# Designing a minibinder for DNA polymerase III subunit chi

The binder covers a loop-rich surface of *Haemophilus influenzae* DNA polymerase III subunit chi, where aromatic rings and prolines lie among polar and charged groups. All structures here are modelled, so every effect on binding is a prediction.

Target: MAKTAQFYILTENCTLTVEEIACNLAASIWRSGKKVLISCESEAQALEIDERLWQRDPNEFVPHNLSGEATQYPTPIEISWLGKRNLQRRDLLINLQQEIPDFSHSFTQIIDFVPKDDALKTQARERYKQLRLQGWNLSTENVG

Starting binder: STAELLERAEVEVIRFREGGKPRVLIRATLEGKTLEFIVKHPPEAVVKKAVDYMKEQVVEEVKQ

In silico complex, binder last:
Amino acid sequence: MAKTAQFYILTENCTLTVEEIACNLAASIWRSGKKVLISCESEAQALEIDERLWQRDPNEFVPHNLSGEATQYPTPIEISWLGKRNLQRRDLLINLQQEIPDFSHSFTQIIDFVPKDDALKTQARERYKQLRLQGWNLSTENVG
Amino acid sequence: STAELLERAEVEVIRFREGGKPRVLIRATLEGKTLEFIVKHPPEAVVKKAVDYMKEQVVEEVKQ
Repeated sequence: MAKTAQFYILTENCTLTVEEIACNLAASIWRSGKKVLISCESEAQALEIDERLWQRDPNEFVPHNLSGEATQYPTPIEISWLGKRNLQRRDLLINLQQEIPDFSHSFTQIIDFVPKDDALKTQARERYKQLRLQGWNLSTENVG
Repeated sequence: STAELLERAEVEVIRFREGGKPRVLIRATLEGKTLEFIVKHPPEAVVKKAVDYMKEQVVEEVKQ
């Protein structure tokens, strides 16, 4: 199966945060029938994603949970952070970490971001090069 | 039929607090299968949708 990685480039006109975009994508991807892992850099970022998914649309239910939460229903969207992840298999990785996670090789689809800040853009370009060298099929799309 | 299974599914909604924050436990039971899911800080309309979702999921679990 071909491995694909899509980078969303936040343009200067973009009014959405990476966190907002990640939540919108996770909801859309789940509705298309895929299981999602959102991999955050920190617990604080994971908690922000969790709260945003609960509050984003008063008419929409998006089933999700943080890694490590007790549940007898494994939700289609898991939110993890460095050092904390359930082992359940998922279809698509939404990466919010500064470095590509080691477990990324077990996925066939990755979504990543190029933020506006120059230092963060440099980190994103390094992630892009790493994925290309690993043989991923890369694509980009502007947001904004 | 799926409609008959949906009618027989039992759902319990338990409101509680965790660390001072409101939570809603949704427990769906059908033919010996039980699924539980905790909803955090949602608008009330979302709780109703979560209940409907969990009914569908427990029916799917039984049909497997």

Target residues are marked as such; all others belong to the 64-residue binder. Each variant modifies the working design, the best so far, and only improvements carry forward.

## Val39 to Leu, Lys49 to Glu

Strand residue Val39 touches target Trp54, and helical Lys49 hydrogen-bonds to target Asn59's backbone. What outcome is expected from these substitutions?

Prediction: Probably diminished binding. Leu39 keeps its contact, and Glu49 reaches target Arg31 and Phe61, but Met54 leaves target Tyr73. The new salt bridge to the arginine may not offset this rearrangement.

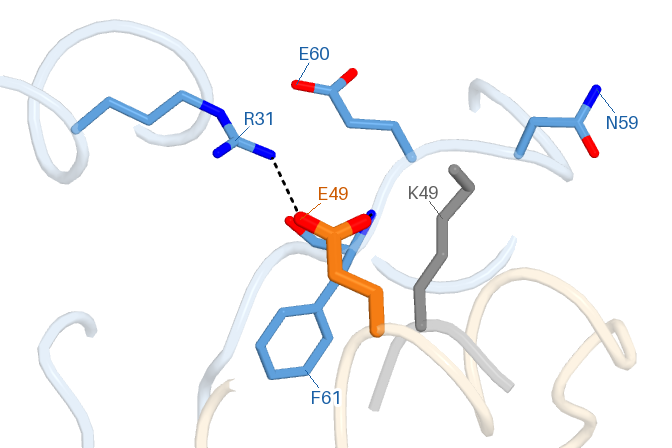
Lys49 to Glu near target Arg31, Asn59 and Phe61, with the old side chain gray, the new orange and target residues blue. Each close-up shows one of several predicted models, with close polar atoms joined by dashes; some don't hold up in repeat predictions, and the text doesn't count them.

## His41 to Trp, Ala50 to Phe

Loop residue His41 hydrogen-bonds to target Glu51 and Gln55; helical Ala50 rests against target Phe61. Does this variant at least match the working design?

Prediction: No, it falls far short. No reliable bound arrangement emerges, perhaps because a bulky ring cannot fit where alanine sits.

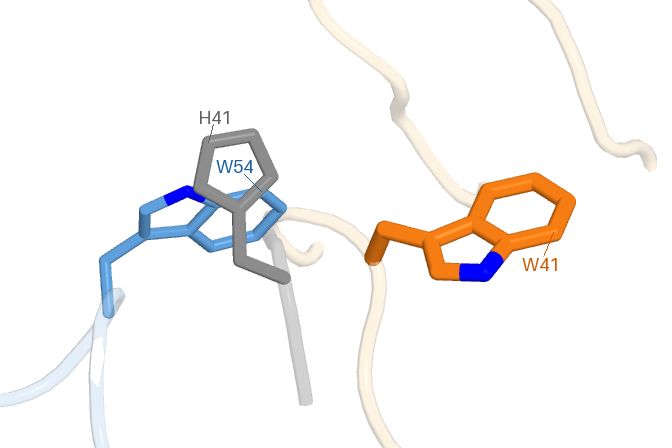
His41 to Trp near target Trp54, with the old binder overlaid on the new pose.

## Phe37 to Tyr, Lys49 to Asn

Strand residue Phe37 nestles among target Trp54, Phe61, His64 and Thr75; Lys49 contacts target Asn59. Should we worry about binding?

Prediction: No, it should improve. Tyr37 retains aromatic packing and hydrogen-bonds to target His64's backbone, plausibly through its added hydroxyl. Asn49 bonds to target Pro58's backbone and touches target Phe61. Either could help, and both carry forward.

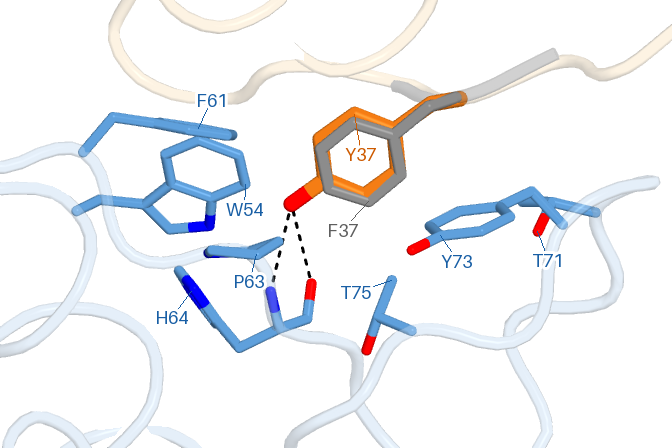
Phe37 to Tyr among target Trp54, Phe61, His64 and Thr75.

## Arg17 to Glu, His41 to Arg

Strand residue Arg17 has no lasting target contact; His41 meets target Glu51 and Trp54. Do these substitutions help or harm?

Prediction: Neither, really. Glu17 stays uninvolved. Arg41 trades the bond to target Glu51 for backbone bonds to target Trp54 and Arg56, apparently an even exchange.

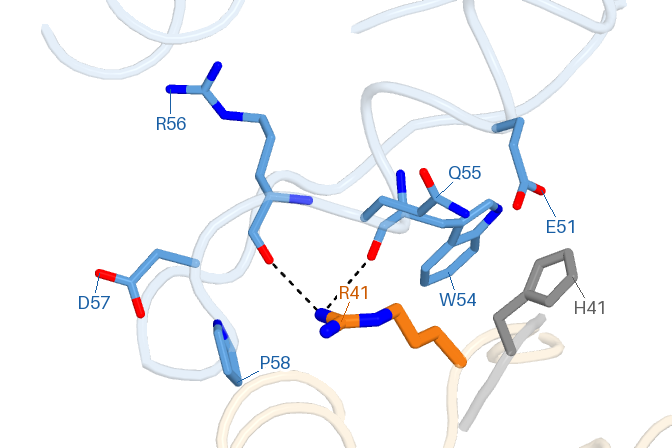
His41 to Arg near target Glu51, Trp54 and Arg56.

## Tyr37 to His, Val46 to Phe

Tyr37 and helical Val46 both touch target Trp54 and Phe61. Does replacing them make the binder less effective?

Prediction: Yes, less effective. Phe46 spreads along the target loop, but His37 loses target Trp54, Thr75 and the His64 bond. Those losses may outweigh the added packing.

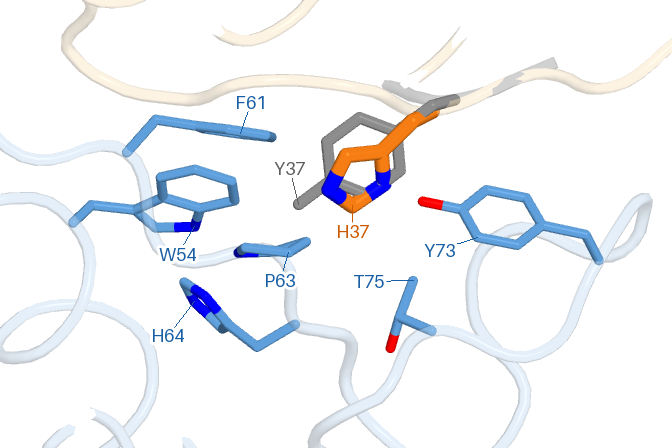
Tyr37 to His among target Trp54, Phe61, His64 and Tyr73.

## Pro43 to Thr, Val46 to Leu

Loop residue Pro43 now lacks a consistent partner; Val46 touches target Trp54, Pro58 and Phe61. What should happen to binding?

Prediction: It probably improves. Thr43 grazes target Pro58, while Leu46 lies against target Pro58 and Phe61. The contacts offer no clear explanation, though leucine may fit more snugly. Both substitutions carry forward.

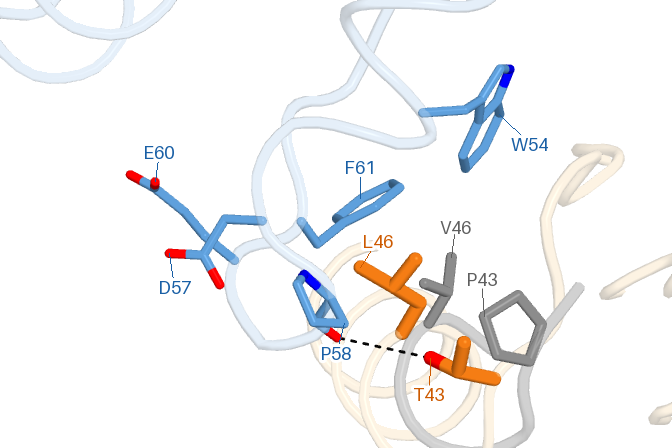
Val46 to Leu and Pro43 to Thr near target Trp54, Pro58 and Phe61.

## His41 to Arg, Ala45 to Lys

His41 now touches target Trp54 and Gln55; helical Ala45 brushes target Pro58 and Asn59. Is this variant at least as good as the working design?

Prediction: No, it probably falls short. Arg41 forms a salt bridge with target Glu51, and Lys45 hydrogen-bonds to target Asn59. Asn49, however, leaves target Phe61, possibly costing more than these polar contacts return.

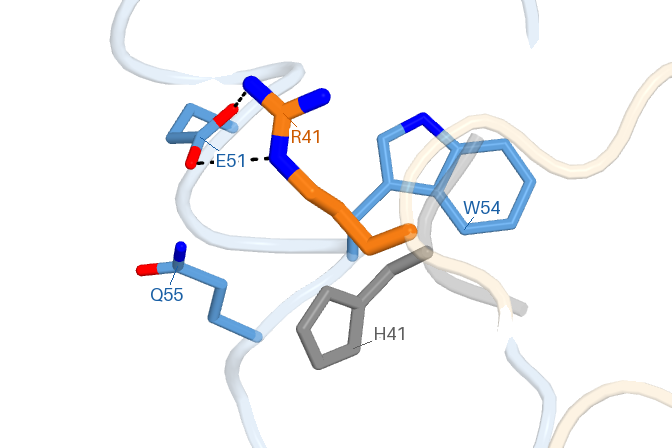
His41 to Arg near target Glu51, Trp54 and Gln55.

## Ile38 to Phe, Ala45 to Ile

Strand residue Ile38 skims target Trp54, as Ala45 does target Pro58 and Asn59. Is there cause for concern?

Prediction: Yes, binding is expected to worsen. Phe38 remains peripheral, while Ile45 presses against target Pro58 and Asn59. Added bulk may shift neighbours, since Asn49 loses target Phe61 and His41 loses target Gln55.

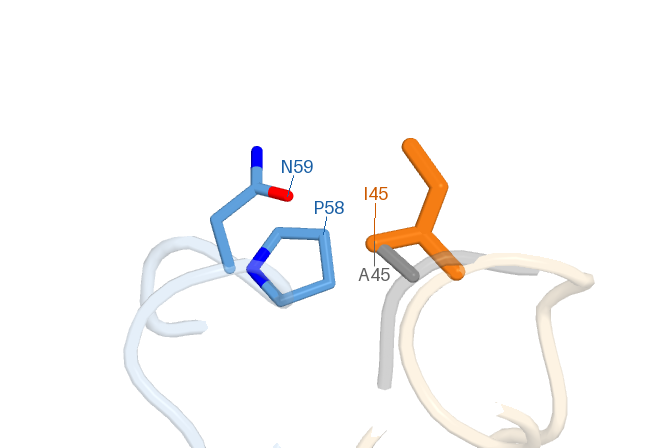
Ala45 to Ile beside target Pro58 and Asn59.

## His41 to Arg, Thr43 to Val

His41 lies against target Trp54 and Gln55; Thr43 hardly reaches target Pro58. Does this pair help or harm?

Prediction: It helps. Arg41 hydrogen-bonds to the backbone of target Trp54, Gln55 and Arg56, while Val43 and Ala45 settle against target Pro58. Arginine brings no gain in the earlier variants, so nonpolar valine against proline, or the combination, may be responsible. Both carry forward.

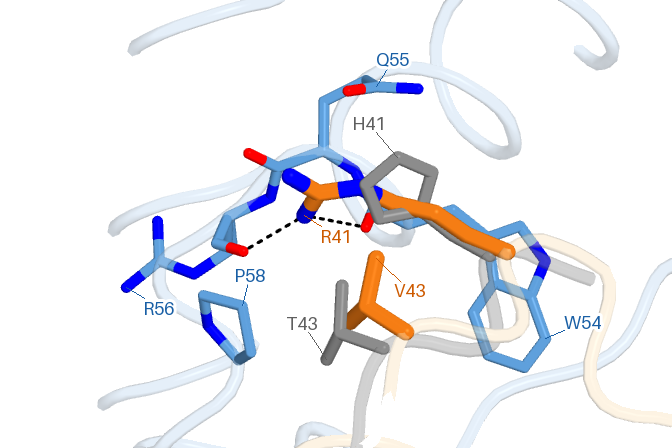
His41 to Arg and Thr43 to Val near target Trp54, Gln55, Arg56 and Pro58.

## Tyr37 to Ser, Asn49 to Ala

Both original residues touch target Phe61 and hydrogen-bond to the target backbone. Do these substitutions leave the binder less effective?

Prediction: Yes, far less. The binder has no dependable placement, plausibly because the smaller side chains give up aromatic packing and backbone bonds.

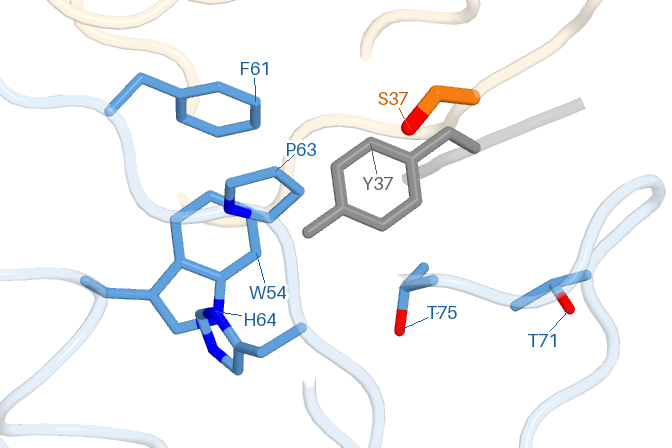
Tyr37 to Ser among target Trp54, Phe61 and His64.

## Lys40 to Val, Ala50 to Phe

Loop residue Lys40 forms salt bridges with target Asp50 and Glu69; binder Ala50 touches target Phe61. What is the expected outcome?

Prediction: Greatly diminished binding, with no trustworthy pose. Lost charge pairing could explain it, as could crowding, since both variants containing Phe50 fare badly.

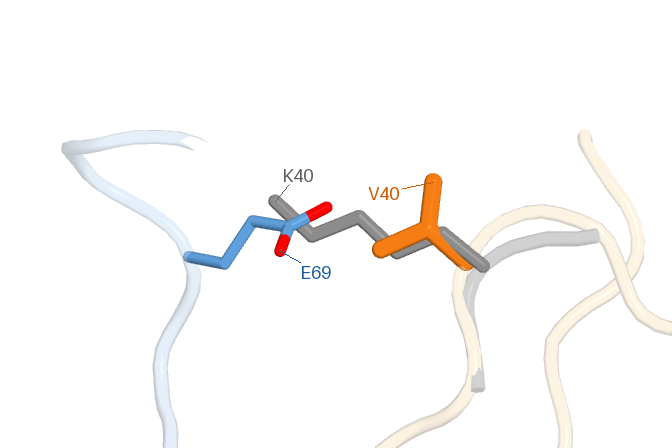
Lys40 to Val near target Glu69, with the old binder overlaid on the new pose.

## Leu35 to Phe, Asn49 to Leu

Strand residue Leu35 touches target Tyr73; Asn49 contacts target Pro58 and Phe61. Does this variant measure up to the working design?

Prediction: No, it falls far short. Its placement is uncertain. Leucine's side chain cannot hydrogen-bond, and phenylalanine may crowd target Tyr73, but neither effect is isolated.

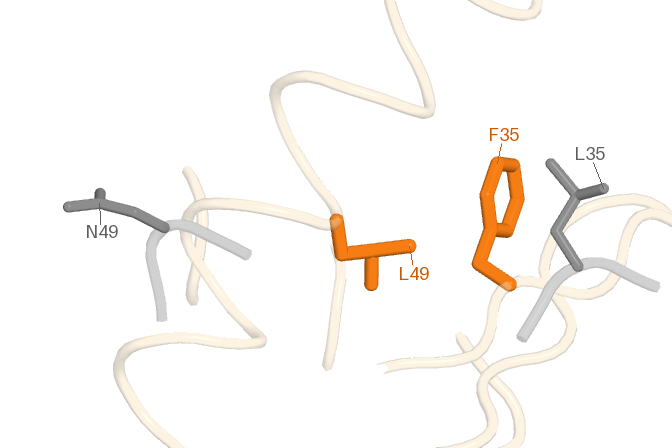
Asn49 to Leu and Leu35 to Phe, with the old binder overlaid on the new pose.

## Arg41 to Lys, Tyr53 to Trp

Arg41 bonds to the backbone around target Gln55; helical Tyr53 touches target Phe61, Pro63 and Tyr73. Should we fear for binding?

Prediction: No, it seems unaffected. Lys41 loses the backbone bonds, and Trp53 drops a bond to target Tyr73 but reaches target Thr75 and Pro76. Broader packing may compensate.

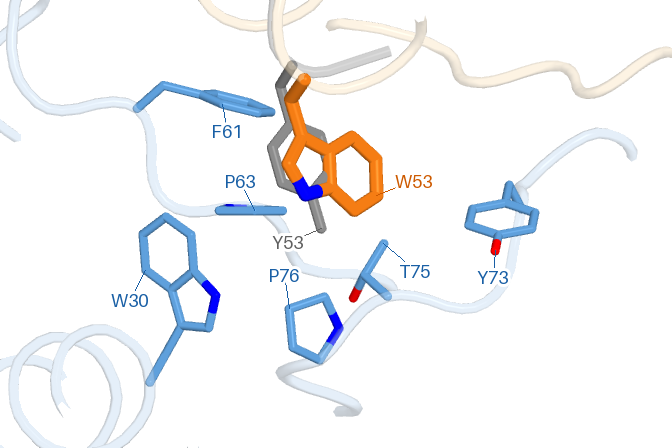
Tyr53 to Trp among target Phe61, Pro63, Tyr73 and Pro76.

## Tyr37 to Gly, Arg41 to Asn

Tyr37 and Arg41 both touch target Trp54 and bond to the target backbone. Is the binder less effective after these substitutions?

Prediction: Yes, by a wide margin. No convincing complex emerges. Glycine removes the ring entirely, probably leaving a gap beside the target's aromatics.

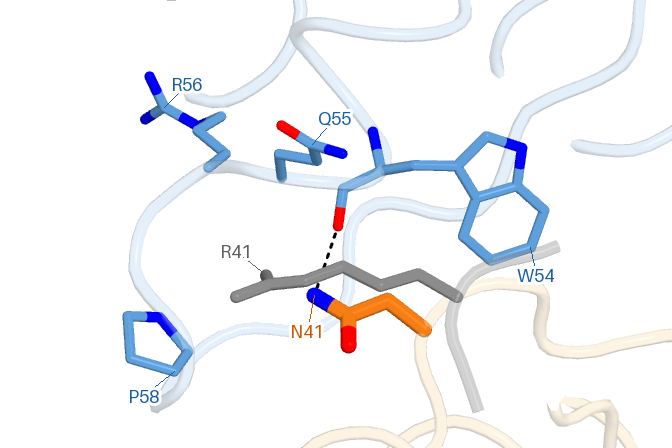
Arg41 to Asn near target Trp54, Gln55 and Arg56.

## Arg41 to Asn, Leu46 to Thr

Arg41 contacts target Trp54, Gln55 and Arg56; Leu46 touches target Pro58 and Phe61. Plainly, does this help or harm?

Prediction: Neither. Both new residues touch target Trp54, Asn41 keeps a bond to its backbone, and new strand contacts with target Gln72 and Tyr73 may offset the losses. Tolerance of Asn41 here points to Gly37 as the previous variant's main problem.

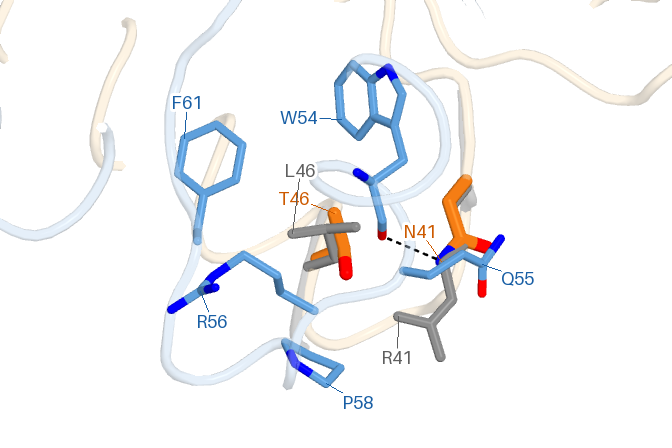
Arg41 to Asn and Leu46 to Thr near target Trp54, Pro58 and Phe61.

## What this target wants

The best design carries Phe37 to Tyr, His41 to Arg, Pro43 to Val, Val46 to Leu and Lys49 to Asn, and is predicted to bind far better than the start.

Final binder: STAELLERAEVEVIRFREGGKPRVLIRATLEGKTLEYIVKRPVEALVKNAVDYMKEQVVEEVKQ

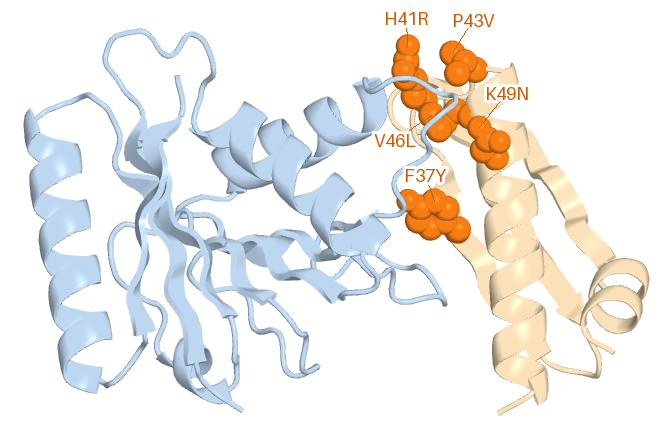
The final complex, with the target pale blue, the binder pale orange and side chains that differ from the start as orange spheres.

The predictions favor tyrosine at binder position 37, combining ring packing with a bond to the target backbone. Around it, they favor nonpolar Val43 and Leu46 against target Pro58, and a short hydrogen-bond donor, Asn49. The best design also retains positive Lys40 by the target's acidic pair, Leu35 against target Tyr73, and an aromatic at 53, where tryptophan appears acceptable. Position 41 seems more forgiving, accommodating arginine, lysine or asparagine in suitable combinations.

The predictions discourage shrinking position 37, removing the charge at 40 or the amide at 49, and adding bulk at 35, 45 or 50. Because the substitutions come in pairs, each single-position lesson remains an inference.